The surface at issue is one flank of an acylphosphatase from Chlamydiia, where a helix lies alongside strands of the protein's sheet. The binder is a nanobody with three variable loops, CDR1, CDR2 and CDR3. All structures and changes in binding described here are computed predictions, and none is a laboratory measurement.

Target sequence: MIGNKHPLIEFHIIVTGRVQGVFFRAKTKDHADNLKLKGYVRNLSNGSVEICVIGEEIDTLLDALKKELLPVQIDEMKVLKRPLTKTYDDFTIKY

Starting nanobody: QVQLQQSGGGLVQAGGSLRLSCAASGRFFSVLSLGWFRQAPGKEREFVGGINGLTDRTTYADSVRGRFTISRDDAKATVYLQMNSLKPEDTAVYYCATDEFRSKPIRGADDLIWGQGTQVTVSS

Here is the predicted structure of the unmutated complex.
Amino acid sequence: MIGNKHPLIEFHIIVTGRVQGVFFRAKTKDHADNLKLKGYVRNLSNGSVEICVIGEEIDTLLDALKKELLPVQIDEMKVLKRPLTKTYDDFTIKY
Amino acid sequence: QVQLQQSGGGLVQAGGSLRLSCAASGRFFSVLSLGWFRQAPGKEREFVGGINGLTDRTTYADSVRGRFTISRDDAKATVYLQMNSLKPEDTAVYYCATDEFRSKPIRGADDLIWGQGTQVTVSS
């Protein structure tokens, strides 16, 4: 039963804690690049960080981020799954 | 550090149903992978099923497939094990377990954080 492909899923992860001003976005990009993931990471005005990510090994990325040490301190990660509506060529830091 | 508090369980006749709960305290619940295990008297603890913290995909041991269902409620930070069509061989102490830092599926017992256990007894 092969008709249309299933929609691809992008993961939006909201990370709270001491995650801004502590190189967290740069560390996230380094991990994502090593895992060949695509998407972006950006600071949000409420002090949290948003990670949008597509690809395999997303769980490996999250596991690595949970192990980041001071000055990074993650209090919570919340995951939202959304249909993929555009393509990404790489993983970037958005400002 | 995450802590797991179990509830549910008890005595039920064969063919009956029970719902076990595993409430998590701490961080990372919405990406927390969690496994259910059971241990019958005199036997090794065995994997029953698990839920992937990232994708919500569930897996089950062959002995319970089709009868047990794992689900989660993010608002209550709780994972459930719905057990239907229970058999006497399902009698065991049931444990939930997690690794706070692991988003990948839980299948082994090493270095896990365990709930306190809940007795399930299925009579003939």

Residues are numbered sequentially along each chain, without an antibody numbering scheme. Every swap is in the nanobody, and each step is compared with the working design, the best so far. At first that is the starting nanobody, which cannot be placed reliably on the target, so its contacts are unknown.

## Step 1: Smaller side chains

What follows from swapping Phe28 to Pro in CDR1, with Phe101 to Ser and Lys104 to Gly in CDR3? The modelled interaction gets weaker. Two aromatic rings and a positive charge are gone, but without a dependable pose no lost contact can be identified.

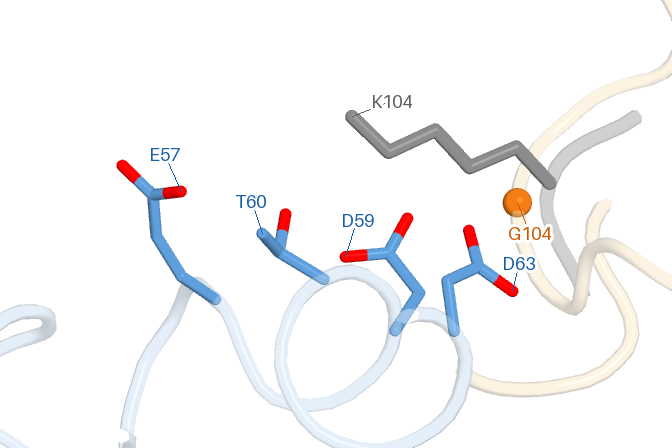
Lys104 to Gly near target Glu57, Asp59, Thr60 and Asp63, with the old side chain gray, the new one orange and target residues blue. Each close-up shows one of several predicted models, with close polar atoms joined by dashes; a bond that most other predictions lack is treated as absent in the text.

## Step 2: A larger ring and a moved charge

How does the nanobody fare with Phe28 to Trp, Phe101 to Arg and Arg102 to Val? The calculation disfavors the set. It enlarges the CDR1 ring and shifts a CDR3 charge by one position, and the placement remains uncertain.

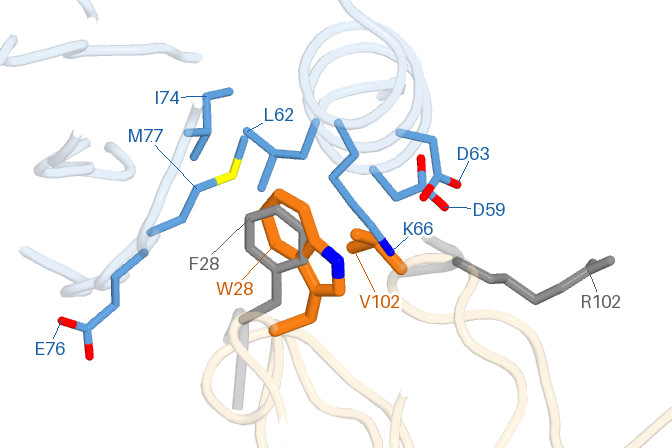
Phe28 to Trp and Arg102 to Val, with target residues including Asp63, Lys66, Ile74 and Met77.

## Step 3: All three loops

What if Phe28 to Thr and Phe101 to Leu accompany Leu54 to Ile in CDR2? Predicted affinity falls. Both rings give way to smaller groups and position 54 branches nearer the backbone, but no trustworthy pose shows which matters.

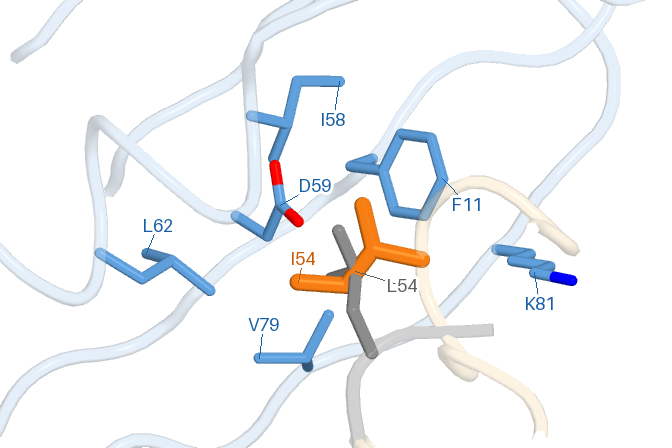
Leu54 to Ile beside target Phe11, Ile58, Leu62 and Val79.

## Step 4: Neighbours in CDR1

What do Ser30 to Ala and Val31 to Tyr do together? They weaken the modelled interaction. One removes a hydroxyl and the other adds a bulky ring, and the binder still has no settled position.

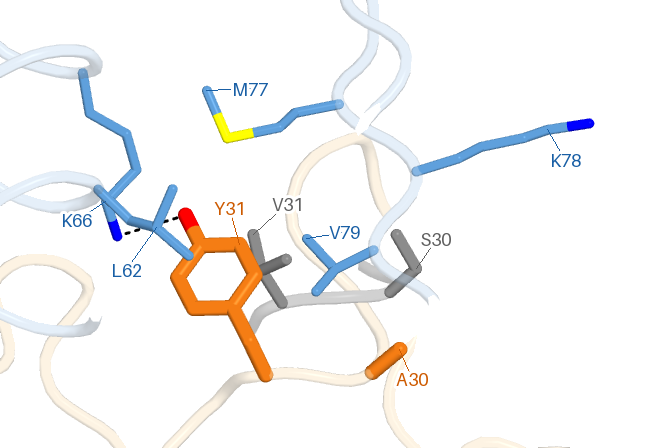
Ser30 to Ala and Val31 to Tyr near target Leu62, Met77 and Val79.

## Step 5: Glycine, leucine and arginine

How does the calculation treat Ser30 to Gly and Val31 to Leu, joined by Ser103 to Arg in CDR3? It disfavors them. Positions 31 and 103 both grow, though the pose is too uncertain to show whether crowding results.

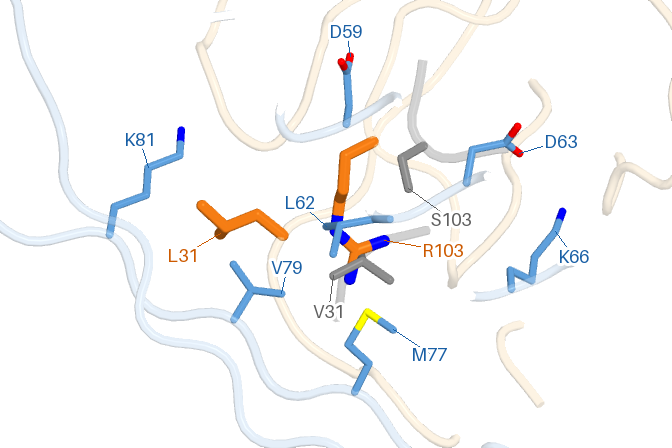
Ser103 to Arg and Val31 to Leu near target Asp59, Leu62, Asp63 and Met77.

## Step 6: Rings in CDR1 and CDR2

What happens when Val31 to Tyr is combined with Thr55 to Asp and Asp56 to Trp? Predicted affinity drops, again with no reliable placement. Both variants with Tyr31 have lost ground, but neither tests it alone.

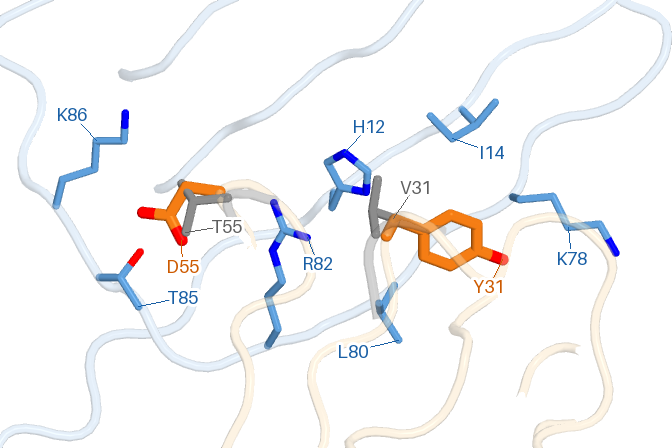
Val31 to Tyr and Thr55 to Asp, with the old binder laid onto the new pose, near target His12, Lys78, Leu80 and Arg82.

## Step 7: Isoleucine and a new CDR3 pattern

Where do Phe28 to Ile, Phe101 to Arg and Lys104 to Gly lead? The modelled interaction is weaker, with no firm contacts to explain it. Every set that replaces Phe28 has so far also replaced Phe101, so their effects cannot be separated.

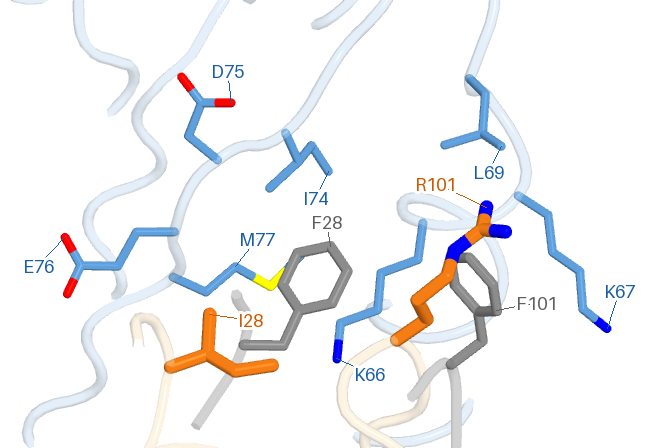
Phe28 to Ile and Phe101 to Arg near target Lys66, Lys67, Ile74 and Met77.

## Step 8: One swap per loop

What comes of Ser30 to Gly, Asn52 to His and Asp111 to Tyr? Predicted affinity rises, and this becomes the working design.

There is now a credible pose. His52 hydrogen-bonds to the target's Asp59, Gly30 grazes target Met77 and Val79, and Tyr111 makes no lasting contact. Histidine can donate a hydrogen bond to a carboxylate, so it may help anchor CDR2 on the helix. Glycine may let CDR1 settle close to the strand, although it was also in the disfavored set of step 5. No single swap can take the credit.

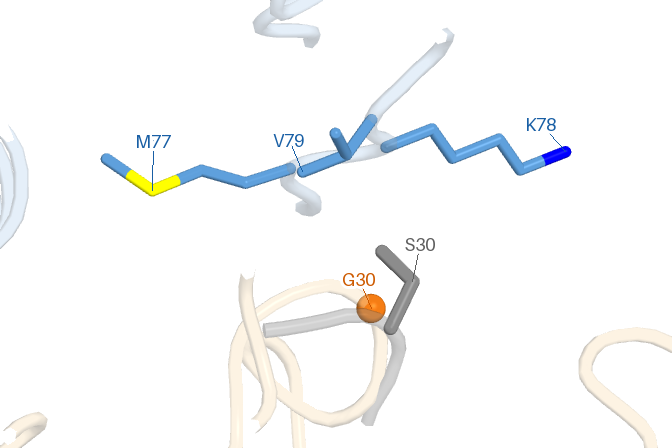
Ser30 to Gly beside target Met77, Lys78 and Val79.

## Step 9: Aromatic bulk in CDR2

What is the effect of His52 to Trp, Leu54 to Phe and Arg102 to Ile? In the working design, His52 bonds to the target's Asp59, Leu54 nestles against its Phe11, Ile58 and Val79, and Arg102 brushes its Asp63.

The modelled interaction gets much weaker, and the pose becomes unreliable. Two larger rings may overfill the space CDR2 occupies, and removing a positive charge near the acidic helix could add to the cost.

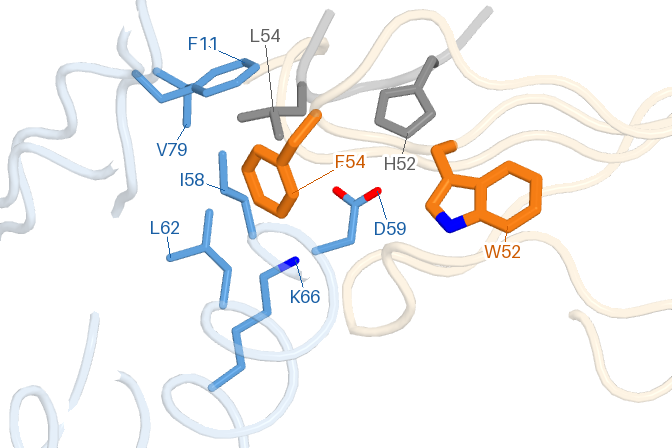
His52 to Trp and Leu54 to Phe near target Phe11, Ile58, Asp59 and Val79.

## Step 10: An isomer and a hydroxyl

How about Leu54 to Ile with Phe101 to Tyr? Leu54 sits on the target's nonpolar patch of Phe11, Ile58 and Val79, while Phe101 rests against target Lys66 and Lys67.

The pair is disfavored by the calculation. Ile54 keeps its three partners and also reaches Asp59 and Leu62, whereas Tyr101 only skims Asp63 and Lys66. Looser packing at 101 or a poorer shape at 54 could be responsible. Touching more residues need not mean fitting better.

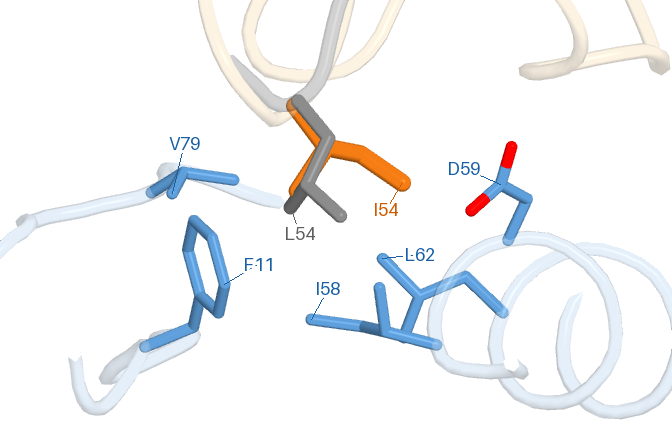
Leu54 to Ile among target Phe11, Ile58, Asp59, Leu62 and Val79.

## Step 11: The CDR2 tip

What happens with Leu54 to Tyr and Thr55 to Val? Leu54 covers the same nonpolar patch, and Thr55 leans on target Phe11 and forms a backbone hydrogen bond with target Lys81.

Predicted affinity falls sharply, and the binder can no longer be placed with confidence. As in step 9, a ring at 54 may be too large. Valine also lacks threonine's hydroxyl, which might help shape the turn.

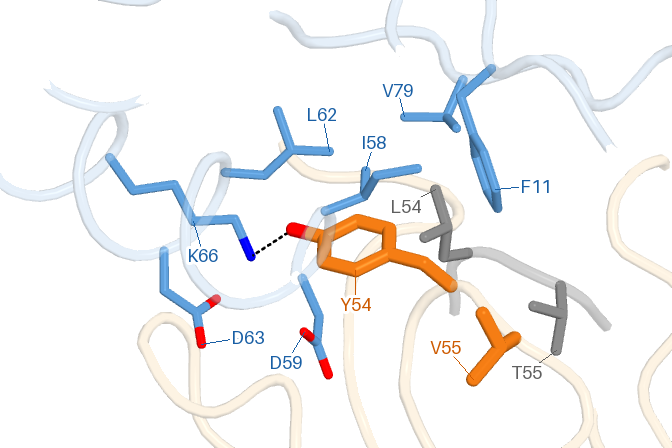
Leu54 to Tyr and Thr55 to Val near target Phe11, Ile58, Leu62 and Val79.

## Step 12: Two conservative swaps

What do Thr55 to Ser and Lys104 to Arg change? Thr55 contacts target Phe11 and Lys81, while Lys104 forms a salt bridge with target Glu57 and lies against Asp59.

The modelled interaction gets stronger, and both swaps join the working design. Ser55 gives up Phe11 but keeps the backbone bond to Lys81. Arg104 retains both of lysine's contacts and adds a hydrogen bond to target Thr60, plausibly because its broad guanidinium group can serve several partners. Elsewhere, the binder's Ser103 now packs against Leu62, while its Val31 leaves Val79 and its Phe101 leaves Lys67, so the gain may partly reflect a small repositioning.

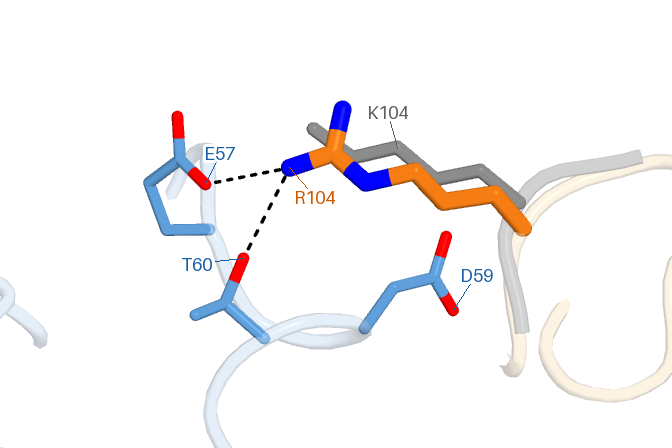
Lys104 to Arg beside target Glu57, Asp59 and Thr60.

## Step 13: Small polar residues

How does the design respond to Gly30 to Ser, Ser55 to Asn and Phe101 to Ser? Gly30 lightly touches target Met77 and Val79, Ser55 has its backbone bond with Lys81, and Phe101 lies on Lys66.

The calculation strongly disfavors this set, and no dependable pose remains. Restoring serine at 30 may crowd the strand or restrict the loop, but the other two swaps could equally be the cause.

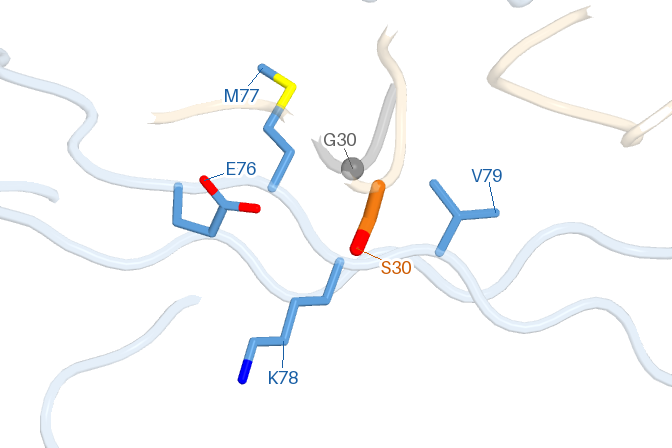
Gly30 to Ser beside target Glu76, Met77, Lys78 and Val79.

## Step 14: Shifting the charge

What results from Leu34 to Phe in CDR1, Asp56 to Ser and Phe101 to Lys? Leu34 has no steady contact with the target, Asp56 just reaches its Lys81, and Phe101 packs against its Lys66.

Predicted affinity rises, and all three swaps are carried forward. Phe34 still makes no steady contact, Ser56 grazes Lys81, and Lys101 brushes Asp63 and Lys66. The binder's Arg104 stops packing on Asp59. These contacts do not explain the gain. A more positive binder may suit the acidic helix, or Phe34 may support the loops from within.

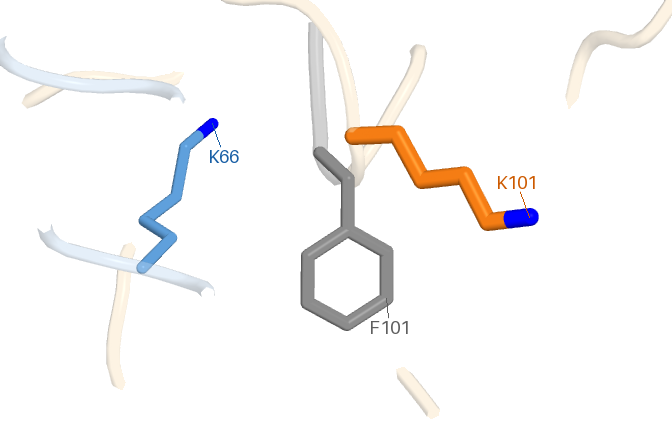
Phe101 to Lys beside target Lys66.

## Step 15: Three arginines

What do Arg27 to Leu, Arg57 to Tyr and Arg102 to Val do? In CDR1, Arg27 hydrogen-bonds to the backbone of target Ile74 and rests on Asp75. The binder's Arg57, in CDR2, has no steady partner, and Arg102 skims target Asp63 and Lys66.

The modelled interaction weakens greatly, leaving the pose uncertain. Leucine's side chain cannot supply that hydrogen bond, and losing three positive charges probably reduces attraction to the acidic residues nearby.

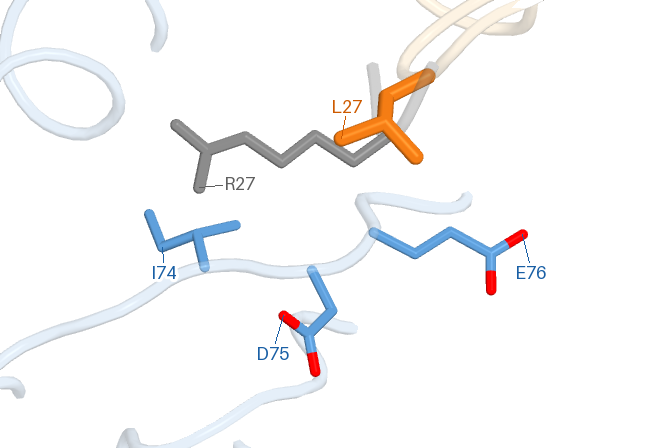
Arg27 to Leu beside target Ile74, Asp75 and Glu76.

## Step 16: Rearranging the rings

What is the outcome of Phe28 to Leu, Arg57 to Phe and Arg102 to Tyr? Phe28 packs against target Lys66, Ile74 and Met77, while the two arginines have little or no direct contact.

Predicted affinity falls steeply, with no reliable placement. Leucine may cover less of the surface between helix and strand than the flat ring does. However, this step shares the loss of Arg57 and Arg102 with step 15, so those residues may matter more than their contacts suggest.

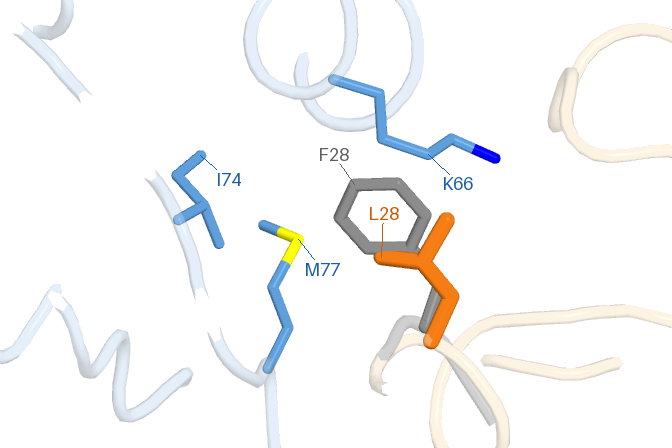
Phe28 to Leu near target Lys66, Ile74 and Met77, with the variant laid onto the earlier design's pose.

## What the predictions favor

The best design comes from step 14 and carries Gly30, Phe34, His52, Ser55, Ser56, Lys101, Arg104 and Tyr111. Its predicted interaction is far stronger than the start's, and its interface is confidently modelled.

Final nanobody: QVQLQQSGGGLVQAGGSLRLSCAASGRFFGVLSFGWFRQAPGKEREFVGGIHGLSSRTTYADSVRGRFTISRDDAKATVYLQMNSLKPEDTAVYYCATDEKRSRPIRGADYLIWGQGTQVTVSS

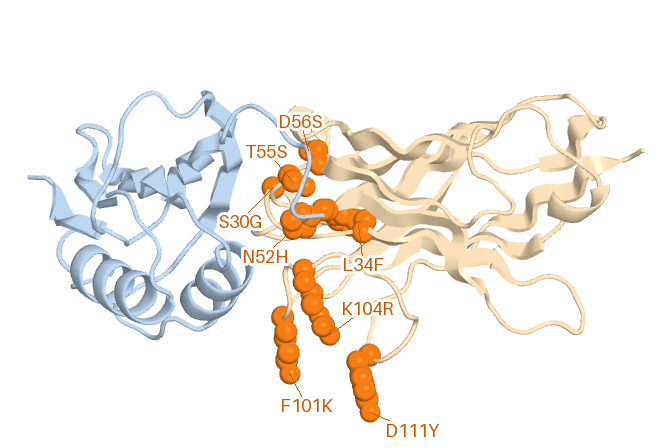
The whole final complex, with the target pale blue, the binder pale orange and side chains that differ from the start as orange spheres.

The predictions favor nonpolar side chains where the target's helix meets its strands. The binder's Phe28 lays a ring against Lys66, Ile74 and Met77, its compact Val31 meets Leu62 and Met77, and its Leu54 fits Phe11, Ile58 and Val79.

Around that core, they favor hydrogen-bonding groups. The binder's His52 engages Asp59, its small Ser103 bonds to Asp63 and Lys66, and its Arg27 reaches the Ile74 backbone. Backbone bonds link binder Ser55 with Lys81 and binder Glu100 with Lys66. Arginine at 104 appears to suit the area around target Glu57 and Thr60.

The calculation disfavors sets that put larger rings at binder positions 31, 52 or 54, replace Phe28, or remove the arginines at 27, 57 and 102. Because every swap came with others, these are inferred tendencies. They point to keeping positions 30 and 55 small, the nonpolar core snug and the surrounding loops positively charged.